# Designing a nanobody against a DUF2642 protein

The target is a DUF2642 domain-containing protein from Paenibacillaceae.

Target sequence: MITDEQLNEYRLSGQKVRVVRDALPENDVRGIIVAWDETHVLVRRPNRNMVKLDRNYLIQSAKDPRPSFEE

Starting nanobody: QVQLQESGGGLVQAGGSLRLSCAVSGSVSSFFGLGWYRQAPGKQREFVASILSSGRTYYRDSVKGRFTISRDNAKNTVYLQMNSLKPEDTAVYYCNAYRVSGDDEEDVSSYWGQGTQVTVSS

The predicted pose of the binder on its target:
Amino acid sequence: MITDEQLNEYRLSGQKVRVVRDALPENDVRGIIVAWDETHVLVRRPNRNMVKLDRNYLIQSAKDPRPSFEE
Amino acid sequence: QVQLQESGGGLVQAGGSLRLSCAVSGSVSSFFGLGWYRQAPGKQREFVASILSSGRTYYRDSVKGRFTISRDNAKNTVYLQMNSLKPEDTAVYYCNAYRVSGDDEEDVSSYWGQGTQVTVSS
């Protein structure tokens, strides 16, 4: 699970993150971190919609390679 | 309808202190996150401090150790205690709240106050 320190770094920088929900890239959520608690993060998408997502998802800089899912 | 109203801004000399207040028309404990942002002329709005429903607090590095965010649930108010103020802290300060009404991807609303001016003279 991503640390509070990393989440705060993402919020401070305003960098775009990728939240990987499953193996399908079309299910990713991209945006900026605006808030979180012990179990969830809030991500603001480019169209200004905000979503609450499980904090246990992989959260990474959008510039990083997306992880591979192998069977 | 949620309304946020900031107060406590003003003119202060460098090294001085101010306490900002944000009156919330709903219960502060019902919000996902509460915080303060600021915007100086010609700059983008930037994060200053936040307090989670758990009571945990987070700060922008440049204010850490000088600013303290807190809340008083009985008064439905969020505070920002600003000590050791510097001219670089001059900005309009905005109170911000997030409310979540659904599950993983549902309605998240953000609320902003009108802002209060803080001016720190050298």
């Amino acid at each position: 699970m991503i640390t509070d320190e990393q989440l705060n770094e993402y919020r401070l920088s305003g960098q775009k993150v990728r939240v990987v929900r499953d193996a399908l890239p079309e299910n990713d959520v991209r945006g900026i971190i605006v808030a979180w608690d012990e179990t969830h993060v809030l991500v603001r998408r480019p169209n200004r919609n905000m979503v609450k997502l499980d904090r246990n998802y992989l959260i990474q800089s959008a510039k990083d390679p997306r992880p591979s899912f192998e069977e | 309808q949620v309304q946020l109203q900031e107060s406590g801004g003003g003119l202060v000399q460098a090294g001085g202190s101010l306490r900002l207040s944000c009156a919330v028309s709903g219960s502060v404990s019902s919000f996902f996150g509460l915080g303060w942002y600021r915007q100086a002329p010609g700059k983008q709005r930037e994060f200053v401090a936040s307090i989670l429903s758990s009571g945990r607090t987070y700060y922008r590095d440049s204010v850490k150790g000088r600013f303290t965010i807190s809340r008083d649930n009985a008064k439905n108010t969020v505070y920002l205690q600003m000590n050791s103020l510097k001219p670089e802290d001059t900005a309009v300060y905005y109170c911000n709240a997030y409310r979540v009404s659904g599950d993983d991807e549902e309605d998240v609303s953000s609320y902003w106050g009108q802002g209060t001016q803080v001016t720190v003279s050298s």

The site on the target spans strand residues Val34 to Trp36, His40, Leu42, Arg44, Arg45 and Met50 to Leu53, helix residues Asp4, Asn8, Arg11 and Leu12, and loop residues Arg21, Asp37 and Glu38.

All structures and binding outcomes here come from computation, not measurement. Each chain is numbered sequentially, without an antibody numbering scheme. Every mutation is in the nanobody, and each variant is compared with the parent sequence, the best design so far.

## Variant 1

Q: Gly33Ser alters CDR1 of the starting nanobody, which has no reliable pose on the target. Does this variant's predicted binding match, exceed or fall short of the parent's?

A: It exceeds it, and Gly33Ser is kept. A pose emerges in which Ser33 only grazes target Ala35. So little contact hardly explains the gain; replacing flexible glycine may instead steady the loop.

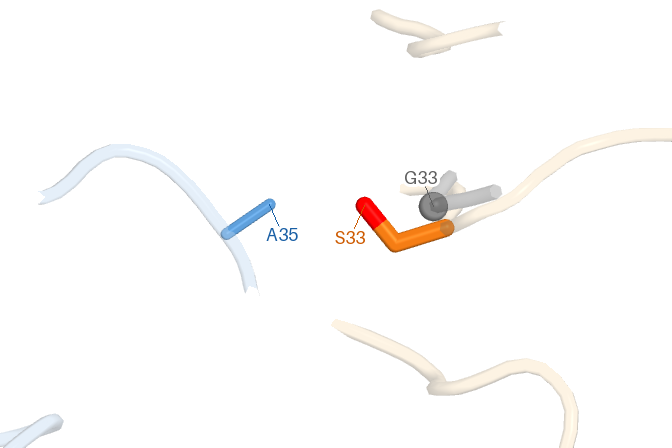
Gly33Ser beside target Ala35, with the old residue gray, the new one orange and the target blue. Dashes in these pictures mark polar contacts in a single prediction; the text goes by what most predictions agree on, which may be fewer bonds.

## Variant 2

Q: Tyr98 in CDR3 rests against target Val34, Ala35, Leu42 and Met50. Would Tyr98Gln help or hurt the interaction?

A: It is predicted to hurt badly. No dependable pose remains, probably because a smaller, polar glutamine cannot cover this hydrophobic patch as the ring does.

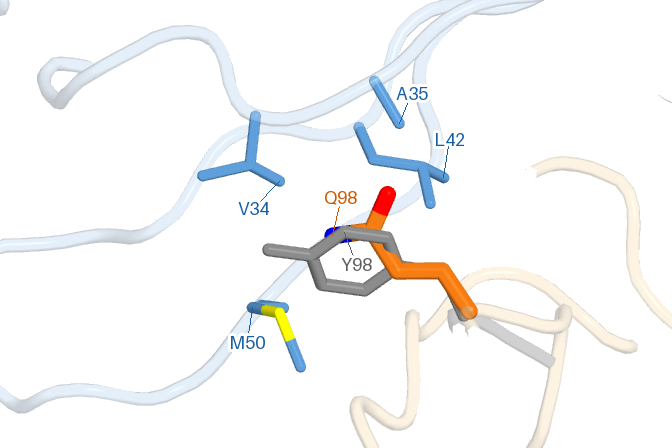
Tyr98Gln overlaid on the parent's pose, with target Val34, Ala35, Leu42 and Met50.

## Variant 3

Q: Ser53Arg and Ser54Asn in CDR2 accompany Arg99Ser and Val108Leu in CDR3. Ser53 brushes target Asp37, Ser54 hydrogen-bonds to target Glu38, Arg99 has no stable contact, and Val108 lies against target Leu42, Met50, Val51 and Lys52. What is the predicted effect on binding?

A: Negative. Arg53 gains a salt bridge to target Asp37, Asn54 keeps the hydrogen bond and adds packing, and Leu108 retains valine's partners. These contacts do not explain the decline.

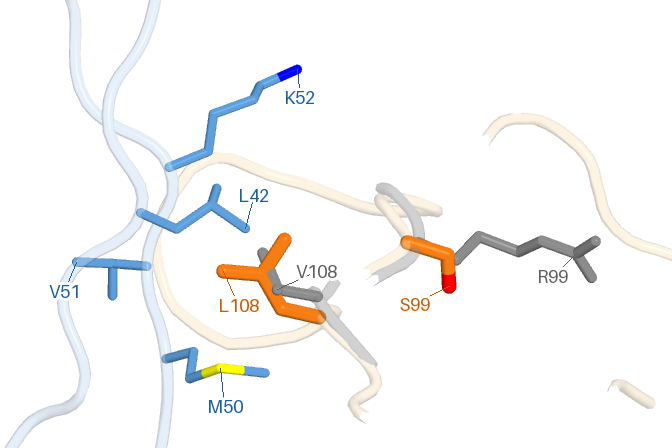
Val108Leu and Arg99Ser, with target Leu42, Met50, Val51 and Lys52.

## Variant 4

Q: Leu52 in CDR2 leans on target Trp36. Could Leu52Val weaken the interaction?

A: Unlikely; it is predicted to strengthen it, and joins the parent sequence. Val52 sits against target Asp37, and the backbone of nanobody Tyr59 gains a hydrogen bond to target Asn8. Meanwhile, nanobody Tyr58 loses its hydrogen bond to target Asp4, Val100 its packing with target Leu42, and Glu106 its salt bridge to target Arg45. The shorter side chain may let CDR2 settle well enough to offset these losses.

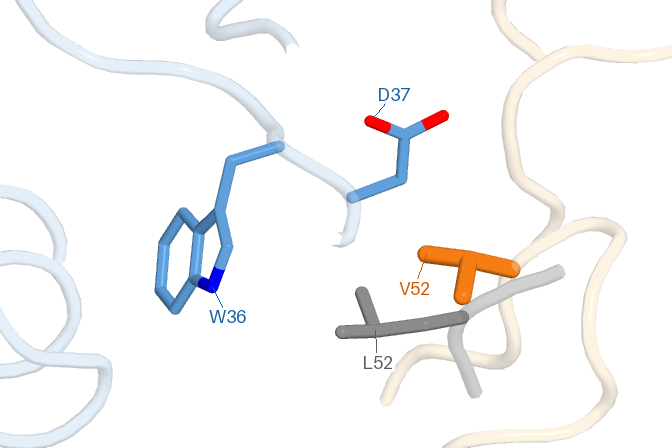
Leu52Val, with target Trp36 and Asp37.

## Variant 5

Q: Ser33Asn, Arg56Phe, Tyr98Arg and Glu105Arg span all three CDRs. Ser33 grazes target Ala35, Arg56 forms a salt bridge with target Asp4, Tyr98 covers the hydrophobic patch, and Glu105 meets target Lys52 through packing and a backbone hydrogen bond. Does predicted binding match, exceed or fall short of the parent's?

A: It falls far short, with no reliable pose. Losing the ring or the salt bridge could be responsible, but the mutations cannot be separated here.

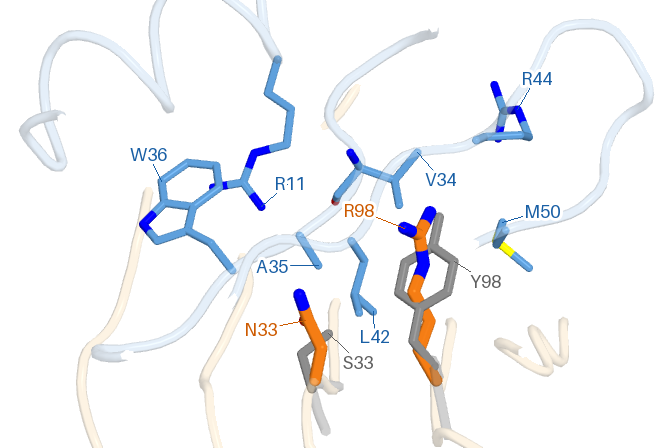
Tyr98Arg and Ser33Asn overlaid on the parent's pose, with target residues including Val34, Ala35, Leu42 and Met50.

## Variant 6

Q: Phe32 in CDR1 contacts target Ala35, Trp36, Asp37, His40 and Leu42. Nanobody Tyr59 bonds through its backbone to target Asn8, while in CDR3 Glu106 skims target Met50 and Val51 and Ser110 rests on target Met50. Would Phe32Ile, Tyr59Phe, Glu106Ala and Ser110Met together help or hurt?

A: They are expected to hurt greatly. Ile32 reaches only target Asp37 and Leu42. Phe59 and Met110 preserve the earlier contacts, and Ala106 gains a backbone hydrogen bond with target Lys52. Thinner packing at position 32 is one possible cause.

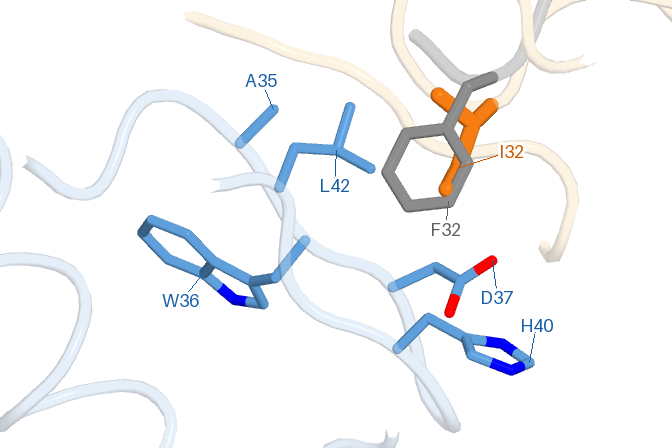
Phe32Ile, with target Ala35, Trp36, Asp37, His40 and Leu42.

## Variant 7

Q: Nanobody Ser54, Arg56 and Glu105 bond with target Glu38, Asp4 and Lys52, respectively, and Val108 lies against target Leu42, Met50 and Val51. What is the predicted effect of combining Ser54Asn, Arg56His, Glu105Trp and Val108Ile?

A: Strongly negative. The nanobody can no longer be placed with confidence. Histidine, shorter and mostly uncharged, probably replaces arginine poorly opposite target Asp4, though the other mutations may contribute.

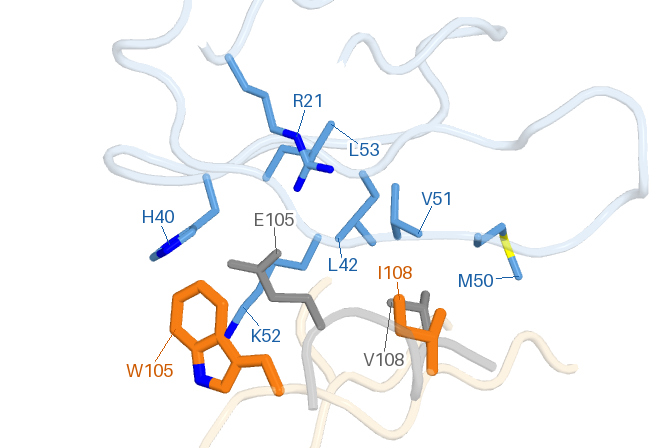
Glu105Trp and Val108Ile overlaid on the parent's pose, with target residues including Arg21, Leu42, Met50 and Lys52.

## Variant 8

Q: In CDR2, Val52 touches target Asp37, and Tyr58 lies against target Asp4 and Trp36. Could Val52His with Tyr58Lys weaken the interaction?

A: Yes, it is predicted to weaken sharply, leaving no convincing pose. Histidine may crowd position 52, and lysine lacks a flat ring to lay against the target's tryptophan.

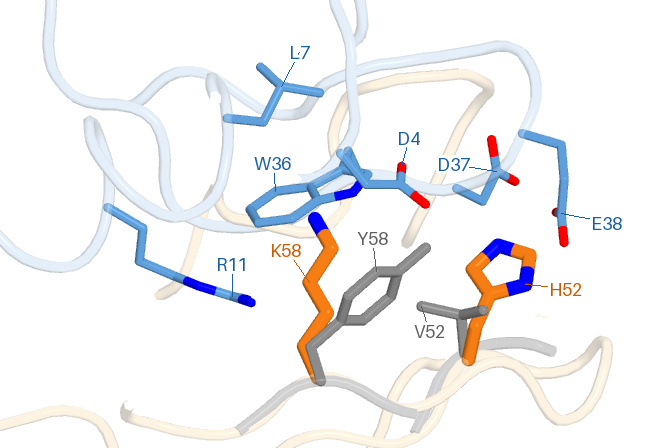
Tyr58Lys and Val52His overlaid on the parent's pose, with target residues including Asp4, Trp36 and Asp37.

## Variant 9

Q: Tyr58Phe removes the hydroxyl from the CDR2 ring beside target Asp4 and Trp36. Does predicted binding match, exceed or fall short of the parent's?

A: It roughly matches it, and the parent sequence stays unchanged. Phe58 contacts the same residues, suggesting that the hydroxyl is dispensable.

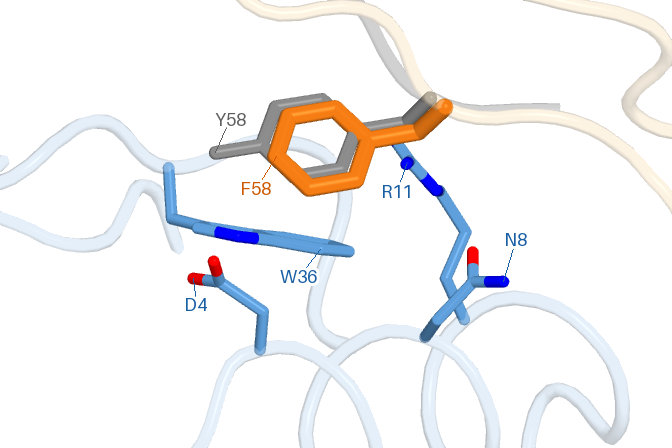
Tyr58Phe, with target Asp4, Asn8, Arg11 and Trp36.

## Variant 10

Q: Tyr98 in CDR3 covers target Val34, Ala35, Leu42 and Met50. Would Tyr98Arg alone help or hurt?

A: It is predicted to hurt. Arg98 still reaches target Val34 and Leu42 but loses the rest. Its aliphatic stem probably replaces only part of the ring's surface, while bringing charge to a hydrophobic patch.

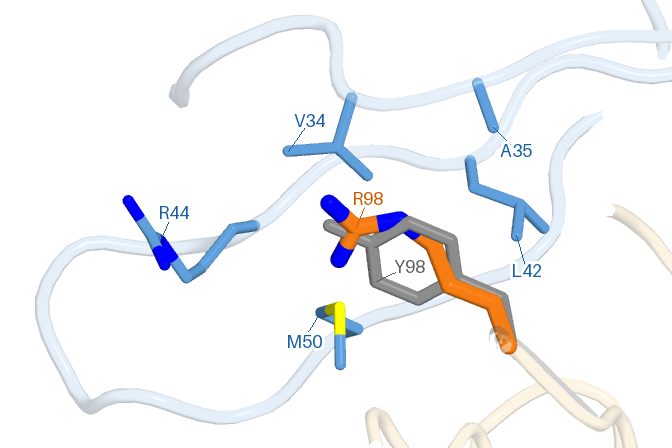
Tyr98Arg, with target Val34, Ala35, Leu42, Arg44 and Met50.

## Variant 11

Q: In CDR3, Tyr98 occupies that same patch and Val100 rests on target Lys52. What is the expected effect of Tyr98Pro with Val100Ala?

A: Very negative, with no trustworthy pose. Both mutations remove packing surface, and proline may also distort the backbone.

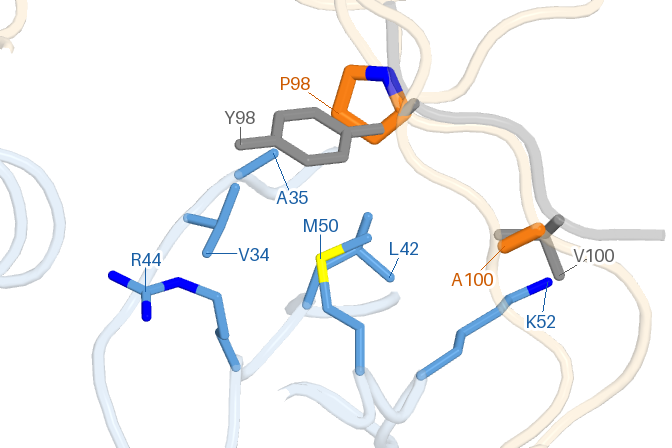
Tyr98Pro and Val100Ala, with target Val34, Ala35, Leu42, Arg44, Met50 and Lys52.

## Variant 12

Q: Nanobody Ser33 grazes target Ala35, Ser54 and Tyr59 hydrogen-bond to target Glu38 and Asn8, respectively, and Val108 contacts target Leu42, Met50 and Val51. Could Ser33Thr, Ser54Leu, Tyr59Ile and Val108Ser together weaken the interaction?

A: Yes, the predicted loss is large, and no clear pose survives. Leucine's side chain cannot hydrogen-bond, and serine offers little hydrophobic surface, so positions 54 and 108 are plausible contributors.

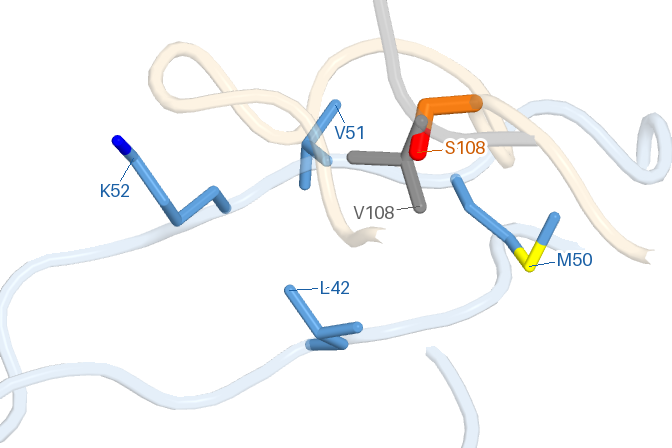
Val108Ser overlaid on the parent's pose, with target Leu42, Met50, Val51 and Lys52.

## Variant 13

Q: Ser54Glu and Ser110Trp replace serines that, respectively, hydrogen-bond to target Glu38 and rest on target Met50. Does predicted binding match, exceed or fall short of the parent's?

A: It falls far short. Glu54 puts negative charge beside target Asp37 and Glu38. Trp110 contacts target Asn49 and Met50, and nanobody Glu106 gains a salt bridge to target Arg45 and packing with target Val51. Repulsion likely outweighs these additions, although tryptophan's bulk could also cost something.

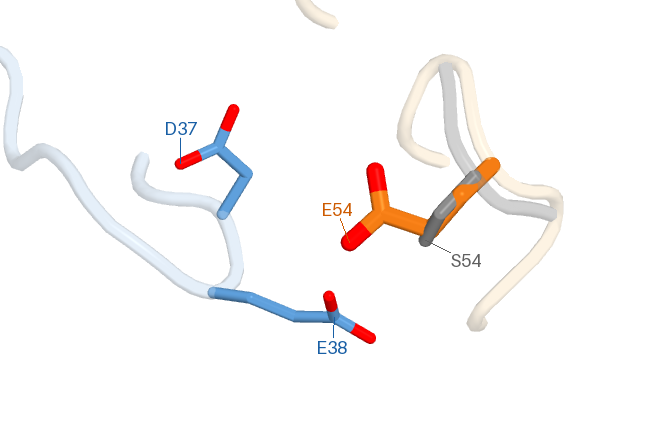
Ser54Glu, with target Asp37 and Glu38.

## Variant 14

Q: Nanobody Phe32 contacts target Ala35, Trp36, Asp37, His40 and Leu42, while Ser53 now has no stable partner. Tyr58 lies against target Asp4 and Trp36, and Ser110 against target Met50. Would Phe32Leu, Ser53Arg, Tyr58Phe and Ser110Glu together help or hurt?

A: They are predicted to help, and all are carried forward. Arg53 forms a salt bridge with target Asp37, and Glu110 forms one with target Arg44 while keeping its packing. Leu32 gives up only target His40, and Phe58 retains its partners. Nanobody Ser50 also gains a hydrogen bond to target Arg11, and Glu106 a salt bridge to target Arg45. Better charge matching is a likely reason, though no single mutation can be credited.

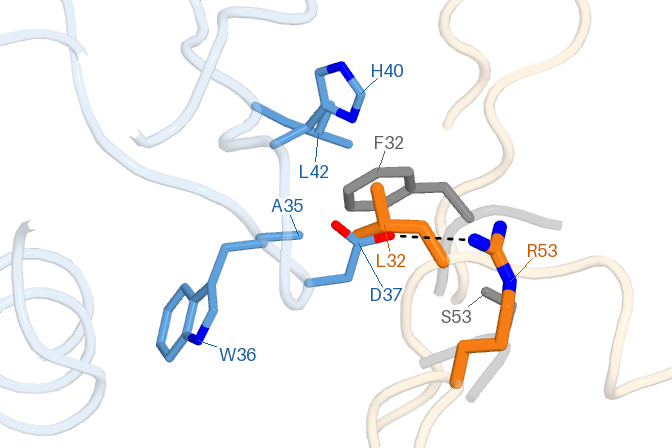
Phe32Leu and Ser53Arg, with target Ala35, Trp36, Asp37, His40 and Leu42.

## Variant 15

Q: Val52 in CDR2 now only skims target Trp36 and Glu38, and Arg99 in CDR3 makes no lasting contact. Could Val52Thr with Arg99Ser weaken the interaction?

A: Unlikely; the pair is expected to strengthen it, and both enter the parent sequence. Thr52 settles against target Asp37, while Ser99 remains without a partner. Threonine, valine-sized but polar, may suit this acidic loop, though Arg99Ser could act indirectly.

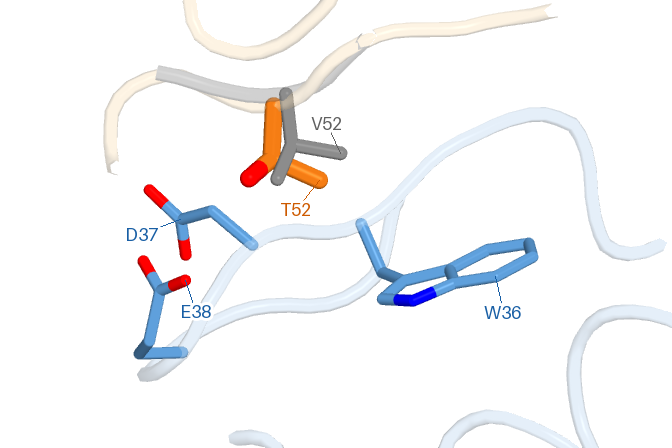
Val52Thr, with target Trp36, Asp37 and Glu38.

## Variant 16

Q: Arg56 in CDR2 forms a salt bridge with target Asp4. Could Arg56Tyr weaken the interaction?

A: Yes, modelled binding weakens severely, and the pose becomes uncertain. Neutral tyrosine cannot replace the charge pair, which suggests that this salt bridge is an anchor.

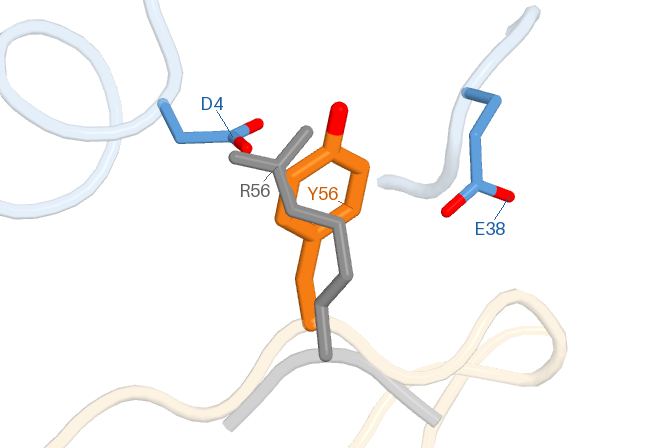
Arg56Tyr overlaid on the parent's pose, with target Asp4 and Glu38.

## What this target wants from a binder

The best design is variant 15, predicted to bind far better than the start. It carries Phe32Leu, Gly33Ser, Leu52Thr, Ser53Arg, Tyr58Phe, Arg99Ser and Ser110Glu.

Final sequence: QVQLQESGGGLVQAGGSLRLSCAVSGSVSSFLSLGWYRQAPGKQREFVASITRSGRTFYRDSVKGRFTISRDNAKNTVYLQMNSLKPEDTAVYYCNAYSVSGDDEEDVSEYWGQGTQVTVSS

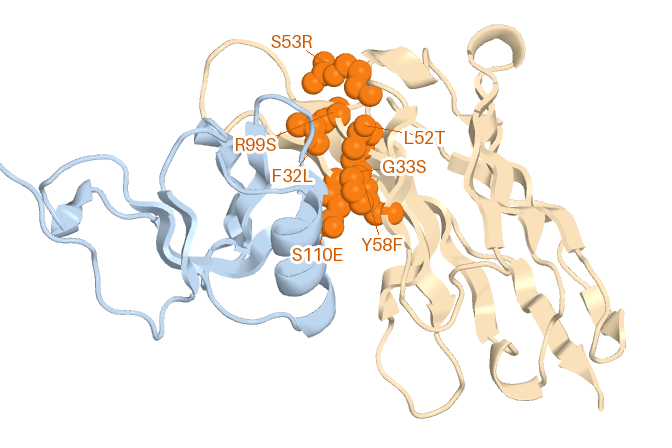
The final complex, with the target pale blue, the nanobody pale orange and side chains that differ from the start as orange spheres.

The predictions favor hydrophobic cover for the target's strands around Leu42 and Met50, supplied by nanobody Leu32, Tyr98 and Val108. Tyrosine outperforms every replacement tried at 98. A ring at 58, tyrosine or phenylalanine, suits target Trp36, and framework Phe47 rests on target Arg11 and Leu12. Serine is preferred to glycine at 33, and compact valine or threonine suits 52.

Around this core, they favor complementary charges: nanobody Arg56 and Arg53 opposite target Asp4 and Asp37, and nanobody Glu105, Glu106 and Glu110 opposite target Arg21, Arg45 and Arg44. Of these, only Arg56 is tested alone. Nanobody Ser50, Ser54 and the Tyr59 backbone add hydrogen bonds to target Arg11, Glu38 and Asn8.

The clearest things to avoid are losing Tyr98 or Arg56. Less certainly, since these changes come only in combinations, the predictions discourage an acid at 54, lysine at 58 and reduced packing at 32 or 108.